Client: The target is an ApaG domain-containing protein from Auxenochlorella protothecoides: MFDRDAEPNDLDRAIQGIRVLSDQIHLARGSSSATTRGVQVEVTADFVGHEDDIQTLQIIEEGEEEEEEEEAGGSKLFYTYRVRVANVGTETVQLLGRHWIIQDSRGVTVTEVPRGTRGVIGCTPIIKPGTCFQYYSGTDLDEAPGSMHGSFQMAVLDDRSQPLESFDAEVAPFHFWPPSTPA

The starting design is a 71-residue minibinder: RRYIRVFIMPDDDFPSDDGDIYYLLFIRLYDDDDDDDDDDGSDPEYIVLPGVSEKDLKKIIKLLKEALKKL

In silico complex, binder last:
Amino acid sequence: MFDRDAEPNDLDRAIQGIRVLSDQIHLARGSSSATTRGVQVEVTADFVGHEDDIQTLQIIEEGEEEEEEEEAGGSKLFYTYRVRVANVGTETVQLLGRHWIIQDSRGVTVTEVPRGTRGVIGCTPIIKPGTCFQYYSGTDLDEAPGSMHGSFQMAVLDDRSQPLESFDAEVAPFHFWPPSTPA
Amino acid sequence: RRYIRVFIMPDDDFPSDDGDIYYLLFIRLYDDDDDDDDDDGSDPEYIVLPGVSEKDLKKIIKLLKEALKKL
């Protein structure tokens, strides 16, 4: 007769703790980090939704057109990825281009952004020692899991901002996991 | 022959202290017959705008319409 007074706070907190830990494991599995010549590239990917559950607006020349409801082909999976490019070295660098390789679960390349494709999100940032540049981007996949890796084409700049040499900063593989995938 | 798709979803992870609704936008430009590169050269990447207020959403759509006219 006394067990109705309160739910055990210890049980509720344990469930929330398991949920937080599961979320951290999920995020870690979708993340990567690599450092090349003092340029540290960290990426974290996250699932955002199925295409069928997302509102789509199509804009064509001469104004807005109605929502495009088109292709069979199944519902695509949408992911964000946050890219953080930190200069932990002593040289000033400029991010000039990108190379992306997106692969399905069998390791087959399904999409490639050619090496040297200019910039990121329309920018070619200069990143001085001790600073970073970060941005969000996203992609879609026909099926999960998938992965993505590549590189940034970097220039090393002298003290007058003139290019001295170039190198590729590695982007280590990060993963697009299915929603609700157990850890 | 160029067009823009905007995928609009609630930004549930965006912290808000004003009770307003915020959106996460995925934006991509499509070009189905421009011969600048090739037909499979579509960029698989989206421009992602998190934390977009409803007011800014309307402004962004207007800016995208204007930008498309200049292409």

How does it sit?

Consultant: The structures and every verdict on binding are computed, not measured. The binder's first strand pairs with the target backbone at Q55, L57 and I59, and its helix covers the latter two. Its second strand faces target V48 and F78, while its third runs along S137 to D140. From a loop, binder E45 reaches target Y81, R98 and W100.

Client: What happens with F26->Y and E45->H?

Consultant: Predicted affinity decreases sharply. Binder F26 originally lies against target V48, F78, Y79, T80 and G138, while E45 forms a salt bridge with target R98 and hydrogen bonds to Y81 and W100. The variant cannot be placed reliably, so there are no new contacts to explain the drop. The start remains the working design.

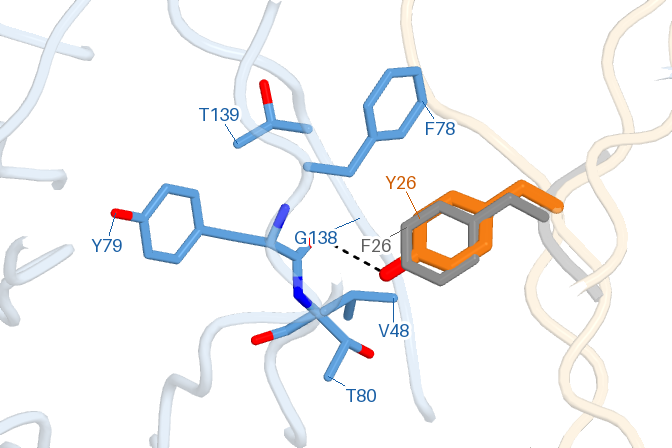
Binder F26->Y beside target V48, F78 and T80, with the old side chain gray, the new one orange and target residues blue. In every panel, a dashed line is a polar contact in that particular model; the text follows the consensus of the predictions, so the two can differ.

Client: And R1->G with F7->H?

Consultant: This pair is predicted to strengthen binding. Binder H7 keeps phenylalanine's contacts with target I54, T56 and F78 and adds a hydrogen bond to T56. G1 gives up a backbone hydrogen bond to target E61, and binder I8 gains contact with target L57. A polar ring plausibly suits the threonine hydroxyl, though neither swap is tested alone. Both enter the working design.

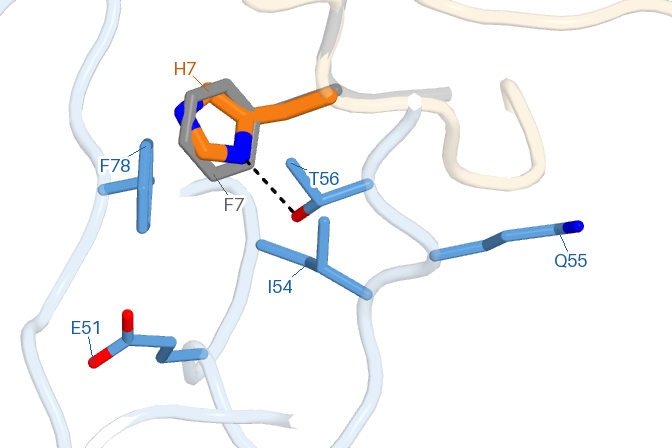
Binder F7->H among target I54, T56 and F78.

Client: What about E45->V with Y46->N?

Consultant: The variant is computed to be strongly unfavorable and is dropped. Binder V45 holds none of glutamate's contacts. N46 still hydrogen bonds to target S137 and G138, but lacks tyrosine's packing against F78 and G138 to D140, and its hydrogen bond to D140. Binder R28 gains a salt bridge to D140, apparently too little to offset stripping two neighboring side chains of their partners.

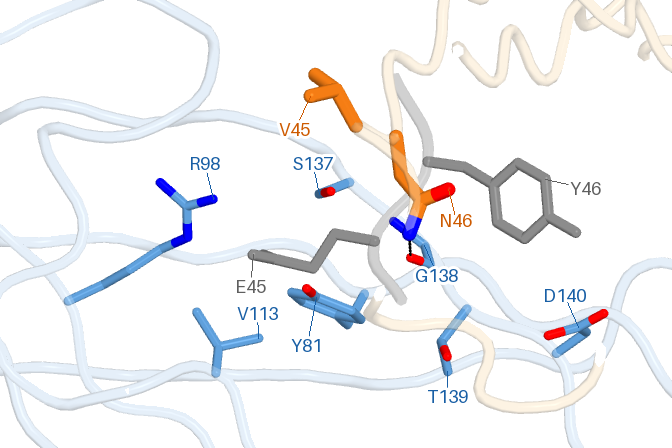
Binder E45->V and Y46->N with target Y81, R98 and S137 to D140.

Client: How do L24->A and E45->Q fare?

Consultant: They are predicted to diminish binding greatly, so neither stays. The short binder A24 hardly reaches target V48, where leucine rests. Q45 hydrogen bonds to target Y81, R98 and W100 but, being neutral, forms no salt bridge. Lost charge, lost hydrophobic contact or both could be responsible.

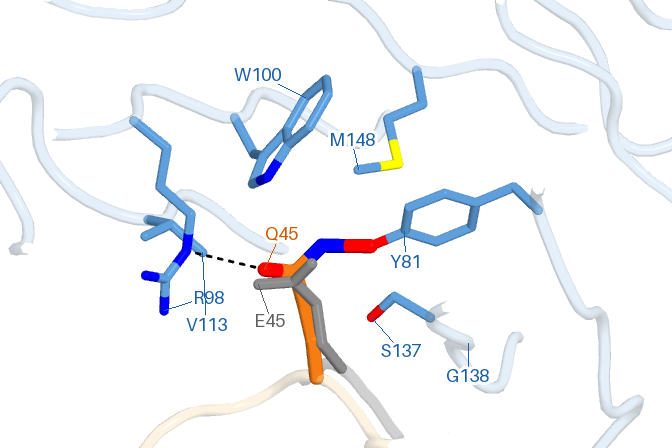
Binder E45->Q amid target Y81, R98 and W100.

Client: What do D43->E and V48->I do on the binder?

Consultant: Predicted affinity is about the same. Either acid at binder position 43 pairs with target R98. Binder I48 adds target G138 to valine's contacts with T80 and S137, while E45 loses its hydrogen bond to target Y81. Both swaps conserve the chemistry, and neither is carried forward.

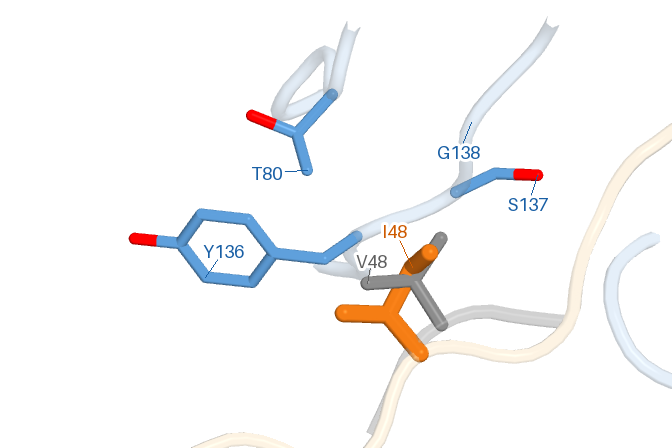
Binder V48->I near target T80, S137 and G138.

Client: And S42->I together with P50->K?

Consultant: Predicted affinity increases, and both join the working design. Binder P50 has no lasting contact in the preceding design, whereas K50 lies against target Y136; lysine's long chain can pack well on an aromatic ring. Position 42 has no stable partner either way. Binder R28 also gains a salt bridge to target D140, and E45 a hydrogen bond to target S137, so the benefit may be partly indirect and could come from either swap.

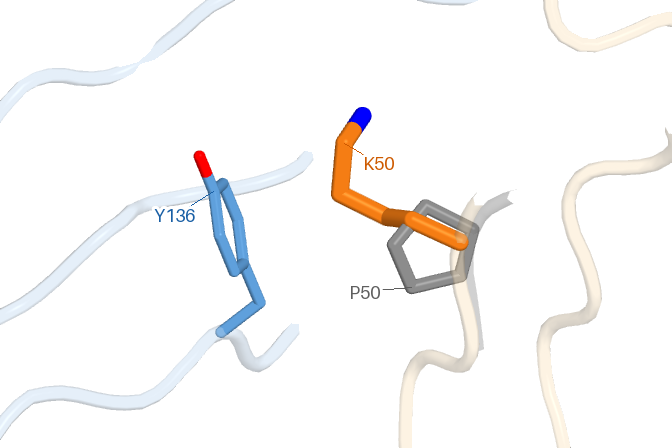
Binder P50->K beside target Y136.

Client: What follows from R2->M and R28->F?

Consultant: The pair is predicted to weaken binding substantially and is discarded. Binder position 2 only grazes the target before and after. F28 cannot keep arginine's salt bridge to target D140, and binder Y46 stops packing against that aspartate too. Disruption around D140 is the likelier cause, although the swaps are not separated.

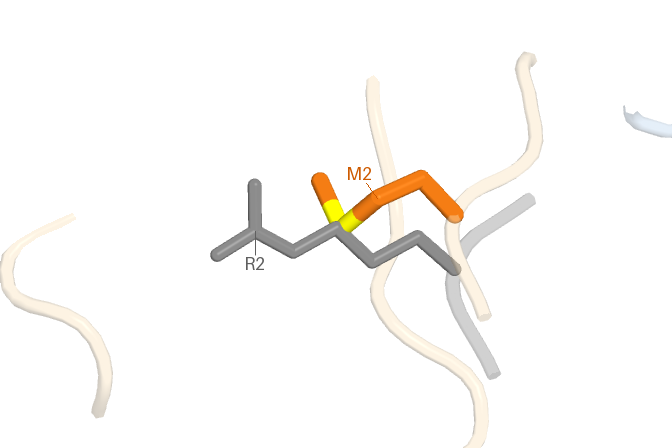
Binder R2->M, with no target residue near enough to draw.

Client: How about R5->K alone?

Consultant: It is computed to be roughly neutral. Binder K5 still rests on target T56 and trades arginine's hydrogen bond with Q58 for a salt bridge with E69. One polar contact seems to stand in for the other. The working design keeps R5.

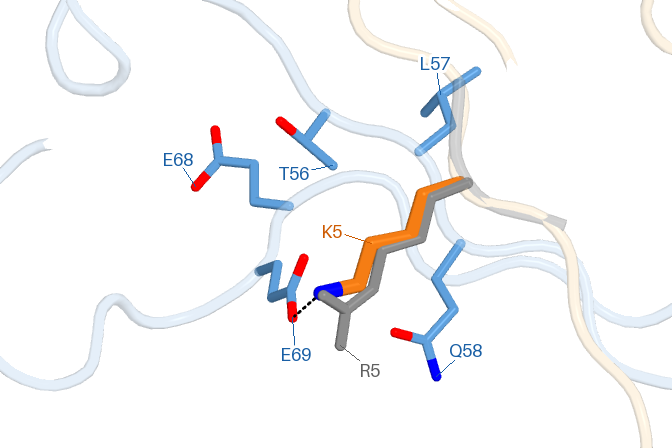
Binder R5->K with target T56, Q58 and E69.

Client: And F26->L?

Consultant: This swap is predicted to boost binding and is adopted. Binder L26 touches only target F78, giving up phenylalanine's contacts with V48, Y79, T80 and G138. Binder K65 also loses contact with target G63 and E65, so added packing is not the explanation. The smaller side chain may let the partners settle more comfortably, and a potentially repulsive approach between binder D13 and target D46 disappears.

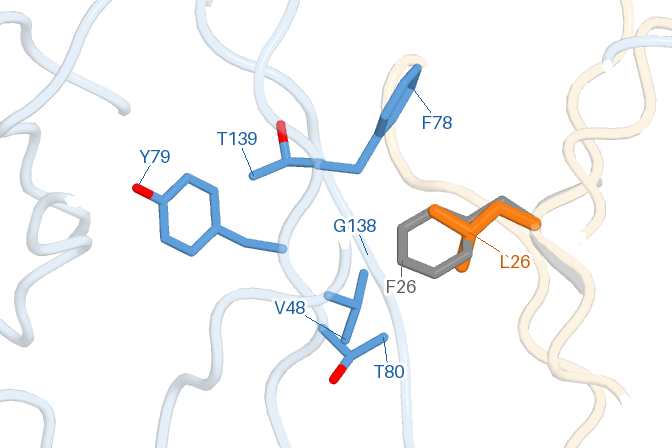
Binder F26->L facing target V48, F78 and T80.

Client: What comes of D38->N with D43->N?

Consultant: Predicted binding hardly moves, and both aspartates stay. Binder position 38 has no regular partner in either form. N43 replaces the salt bridge to target R98 with a hydrogen bond, while binder E45 loses its hydrogen bonds to target Y81 and S137. The charge at 43 appears dispensable.

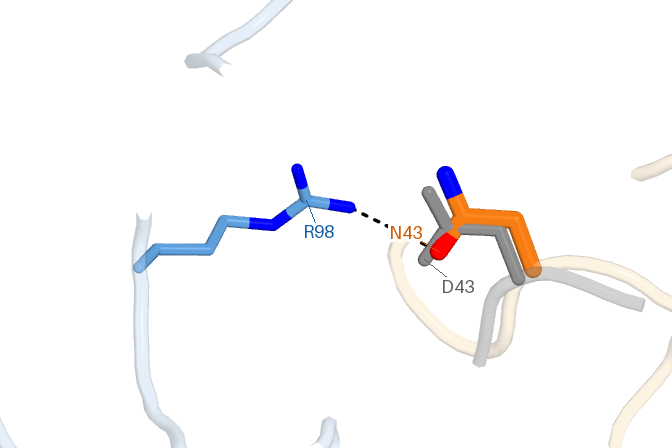
Binder D43->N next to target R98.

Client: Does I8->T change anything?

Consultant: Computed affinity holds about level. Binder T8 loses isoleucine's packing against target Q55 but keeps the backbone hydrogen bond to it, and binder K65 picks up a salt bridge to target E65. Strand pairing may matter more here than the side chain. I8 is retained.

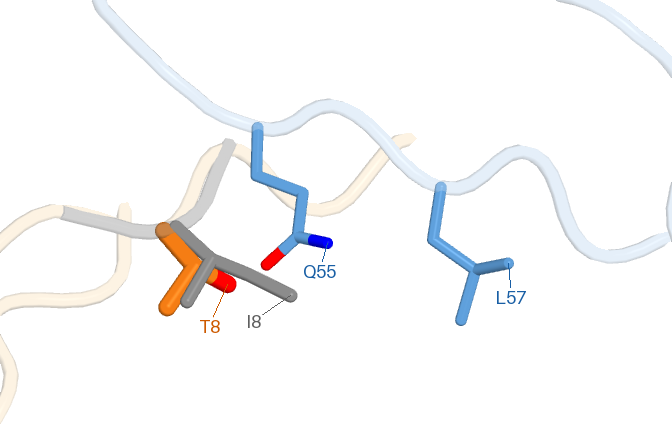
Binder I8->T alongside target Q55 and L57.

Client: What about H7->Y with L26->F?

Consultant: Predicted affinity decreases, so H7 and L26 stay. Binder Y7 covers target I54, T56 and F78 without histidine's hydrogen bond to T56. F26 recovers its broader packing, but binder D13 again approaches target D46. This fits the earlier readings of both positions without showing which costs more.

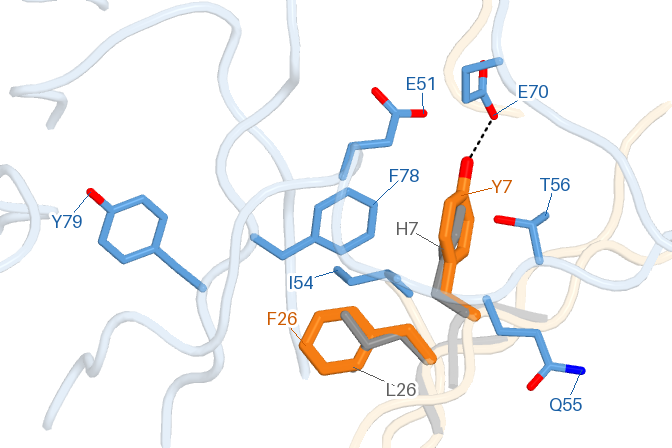
Binder H7->Y and L26->F around target I54, T56 and F78.

Client: And D43->Y with E45->R?

Consultant: That combination is computed to be unfavorable and is not kept. Both salt bridges to target R98 vanish, with binder Y43 merely brushing it. R45 lies against target I102 instead of bonding to Y81, W100 and S137. A positive side chain is probably ill suited to a site containing the target's own arginine.

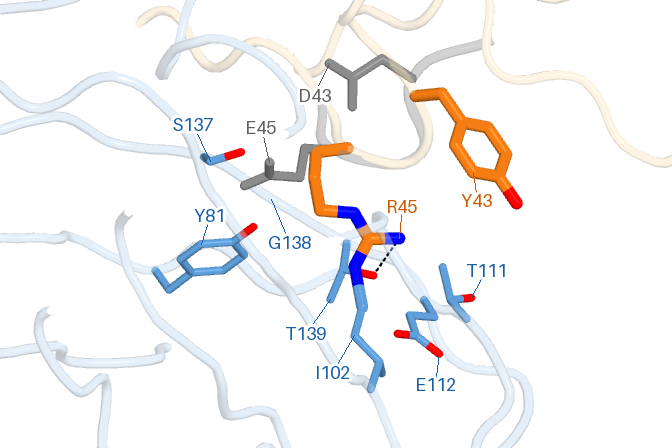
Binder D43->Y and E45->R near target Y81, I102 and S137.

Client: What does D38->P do?

Consultant: It leaves predicted binding essentially unchanged. Neither aspartate nor proline at this binder loop position engages the target consistently, which may explain why a stiffer residue is tolerated. The working design keeps D38.

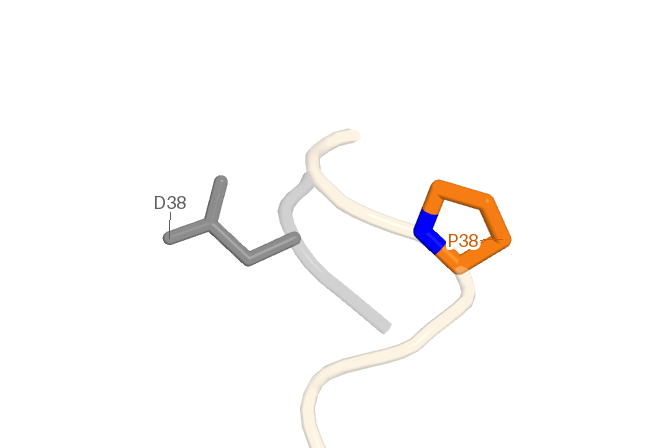
Binder D38->P, with the old binder laid onto the new pose and no target residue close enough to draw.

Client: And K69->R?

Consultant: No appreciable change in affinity is predicted. Binder K69, on the helix, forms a salt bridge with target E62, whereas R69 only skims it. That bridge seems to contribute little. The swap is not taken up.

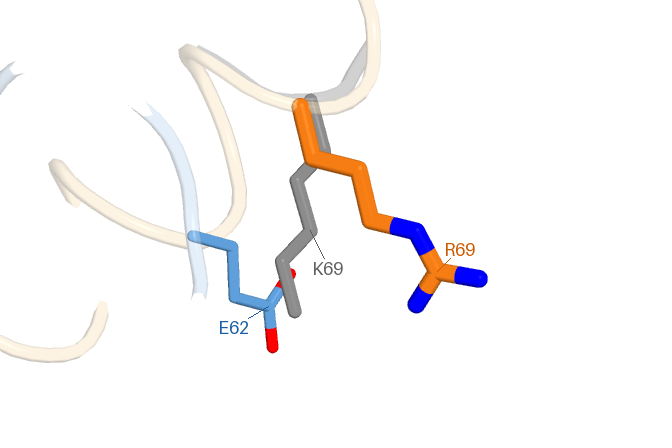
Binder K69->R beside target E62.

Client: How do V6->Y and L24->F fare?

Consultant: They are predicted to weaken binding and are set aside. Binder Y6 keeps the backbone bond to target L57, adds packing on L57 and I59, and hydrogen bonds to E65. F24 reaches target T80 as well as V48. However, binder I61 loses target L57 and I59, and binder V48 loses T80. The larger rings appear to displace existing contacts.

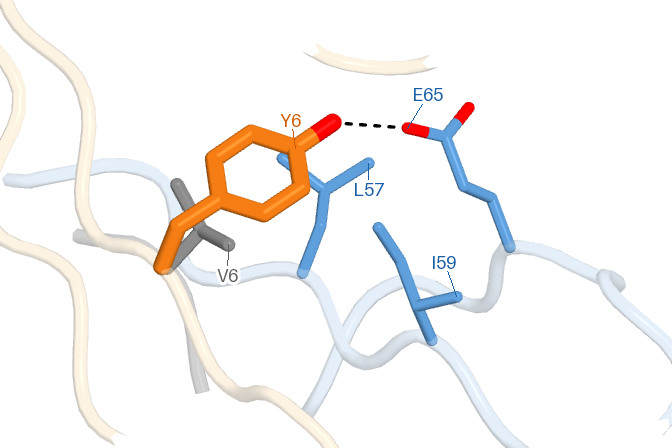
Binder V6->Y with target L57, I59 and E65.

Client: Which design is best overall?

Consultant: The one carrying R1->G, F7->H, F26->L, S42->I and P50->K. Its predicted affinity is far above the start's, and its interface is modelled with confidence.

Its sequence is: GRYIRVHIMPDDDFPSDDGDIYYLLLIRLYDDDDDDDDDDGIDPEYIVLKGVSEKDLKKIIKLLKEALKKL

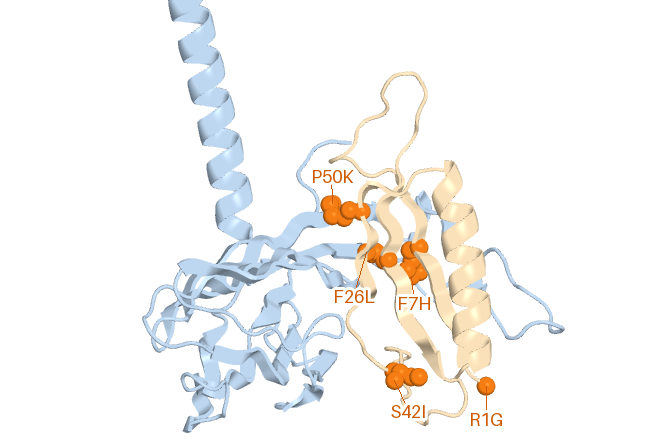
The whole final complex, with the target pale blue, the binder pale orange and side chains that differ from the start as orange spheres.

Client: So what does this target want from a binder?

Consultant: The predictions favor a strand whose positions 4, 6 and 8 pair with the target backbone, with hydrophobic helix residues I61, L64 and L68 covering target L57 and I59. Near target F78 they favor leucine over phenylalanine at binder position 26, the only gain traced to a single swap.

From paired swaps, and so less certainly, they favor binder E45 as an acid facing target R98 and W100, Y46 as an aromatic ring reaching target F78 and D140, and R28 as a positive partner for D140. They also lean toward a hydrogen-bonding ring at binder position 7, leucine at 24 and lysine at 50.

Binder positions 5, 8, 38, 43, 48 and 69 each tolerate some change. The predictions argue against removing the charge at 45 or 28, shrinking 24 or 46, and crowding 6, 24 or 26 with aromatic rings, even when those rings touch more of the target.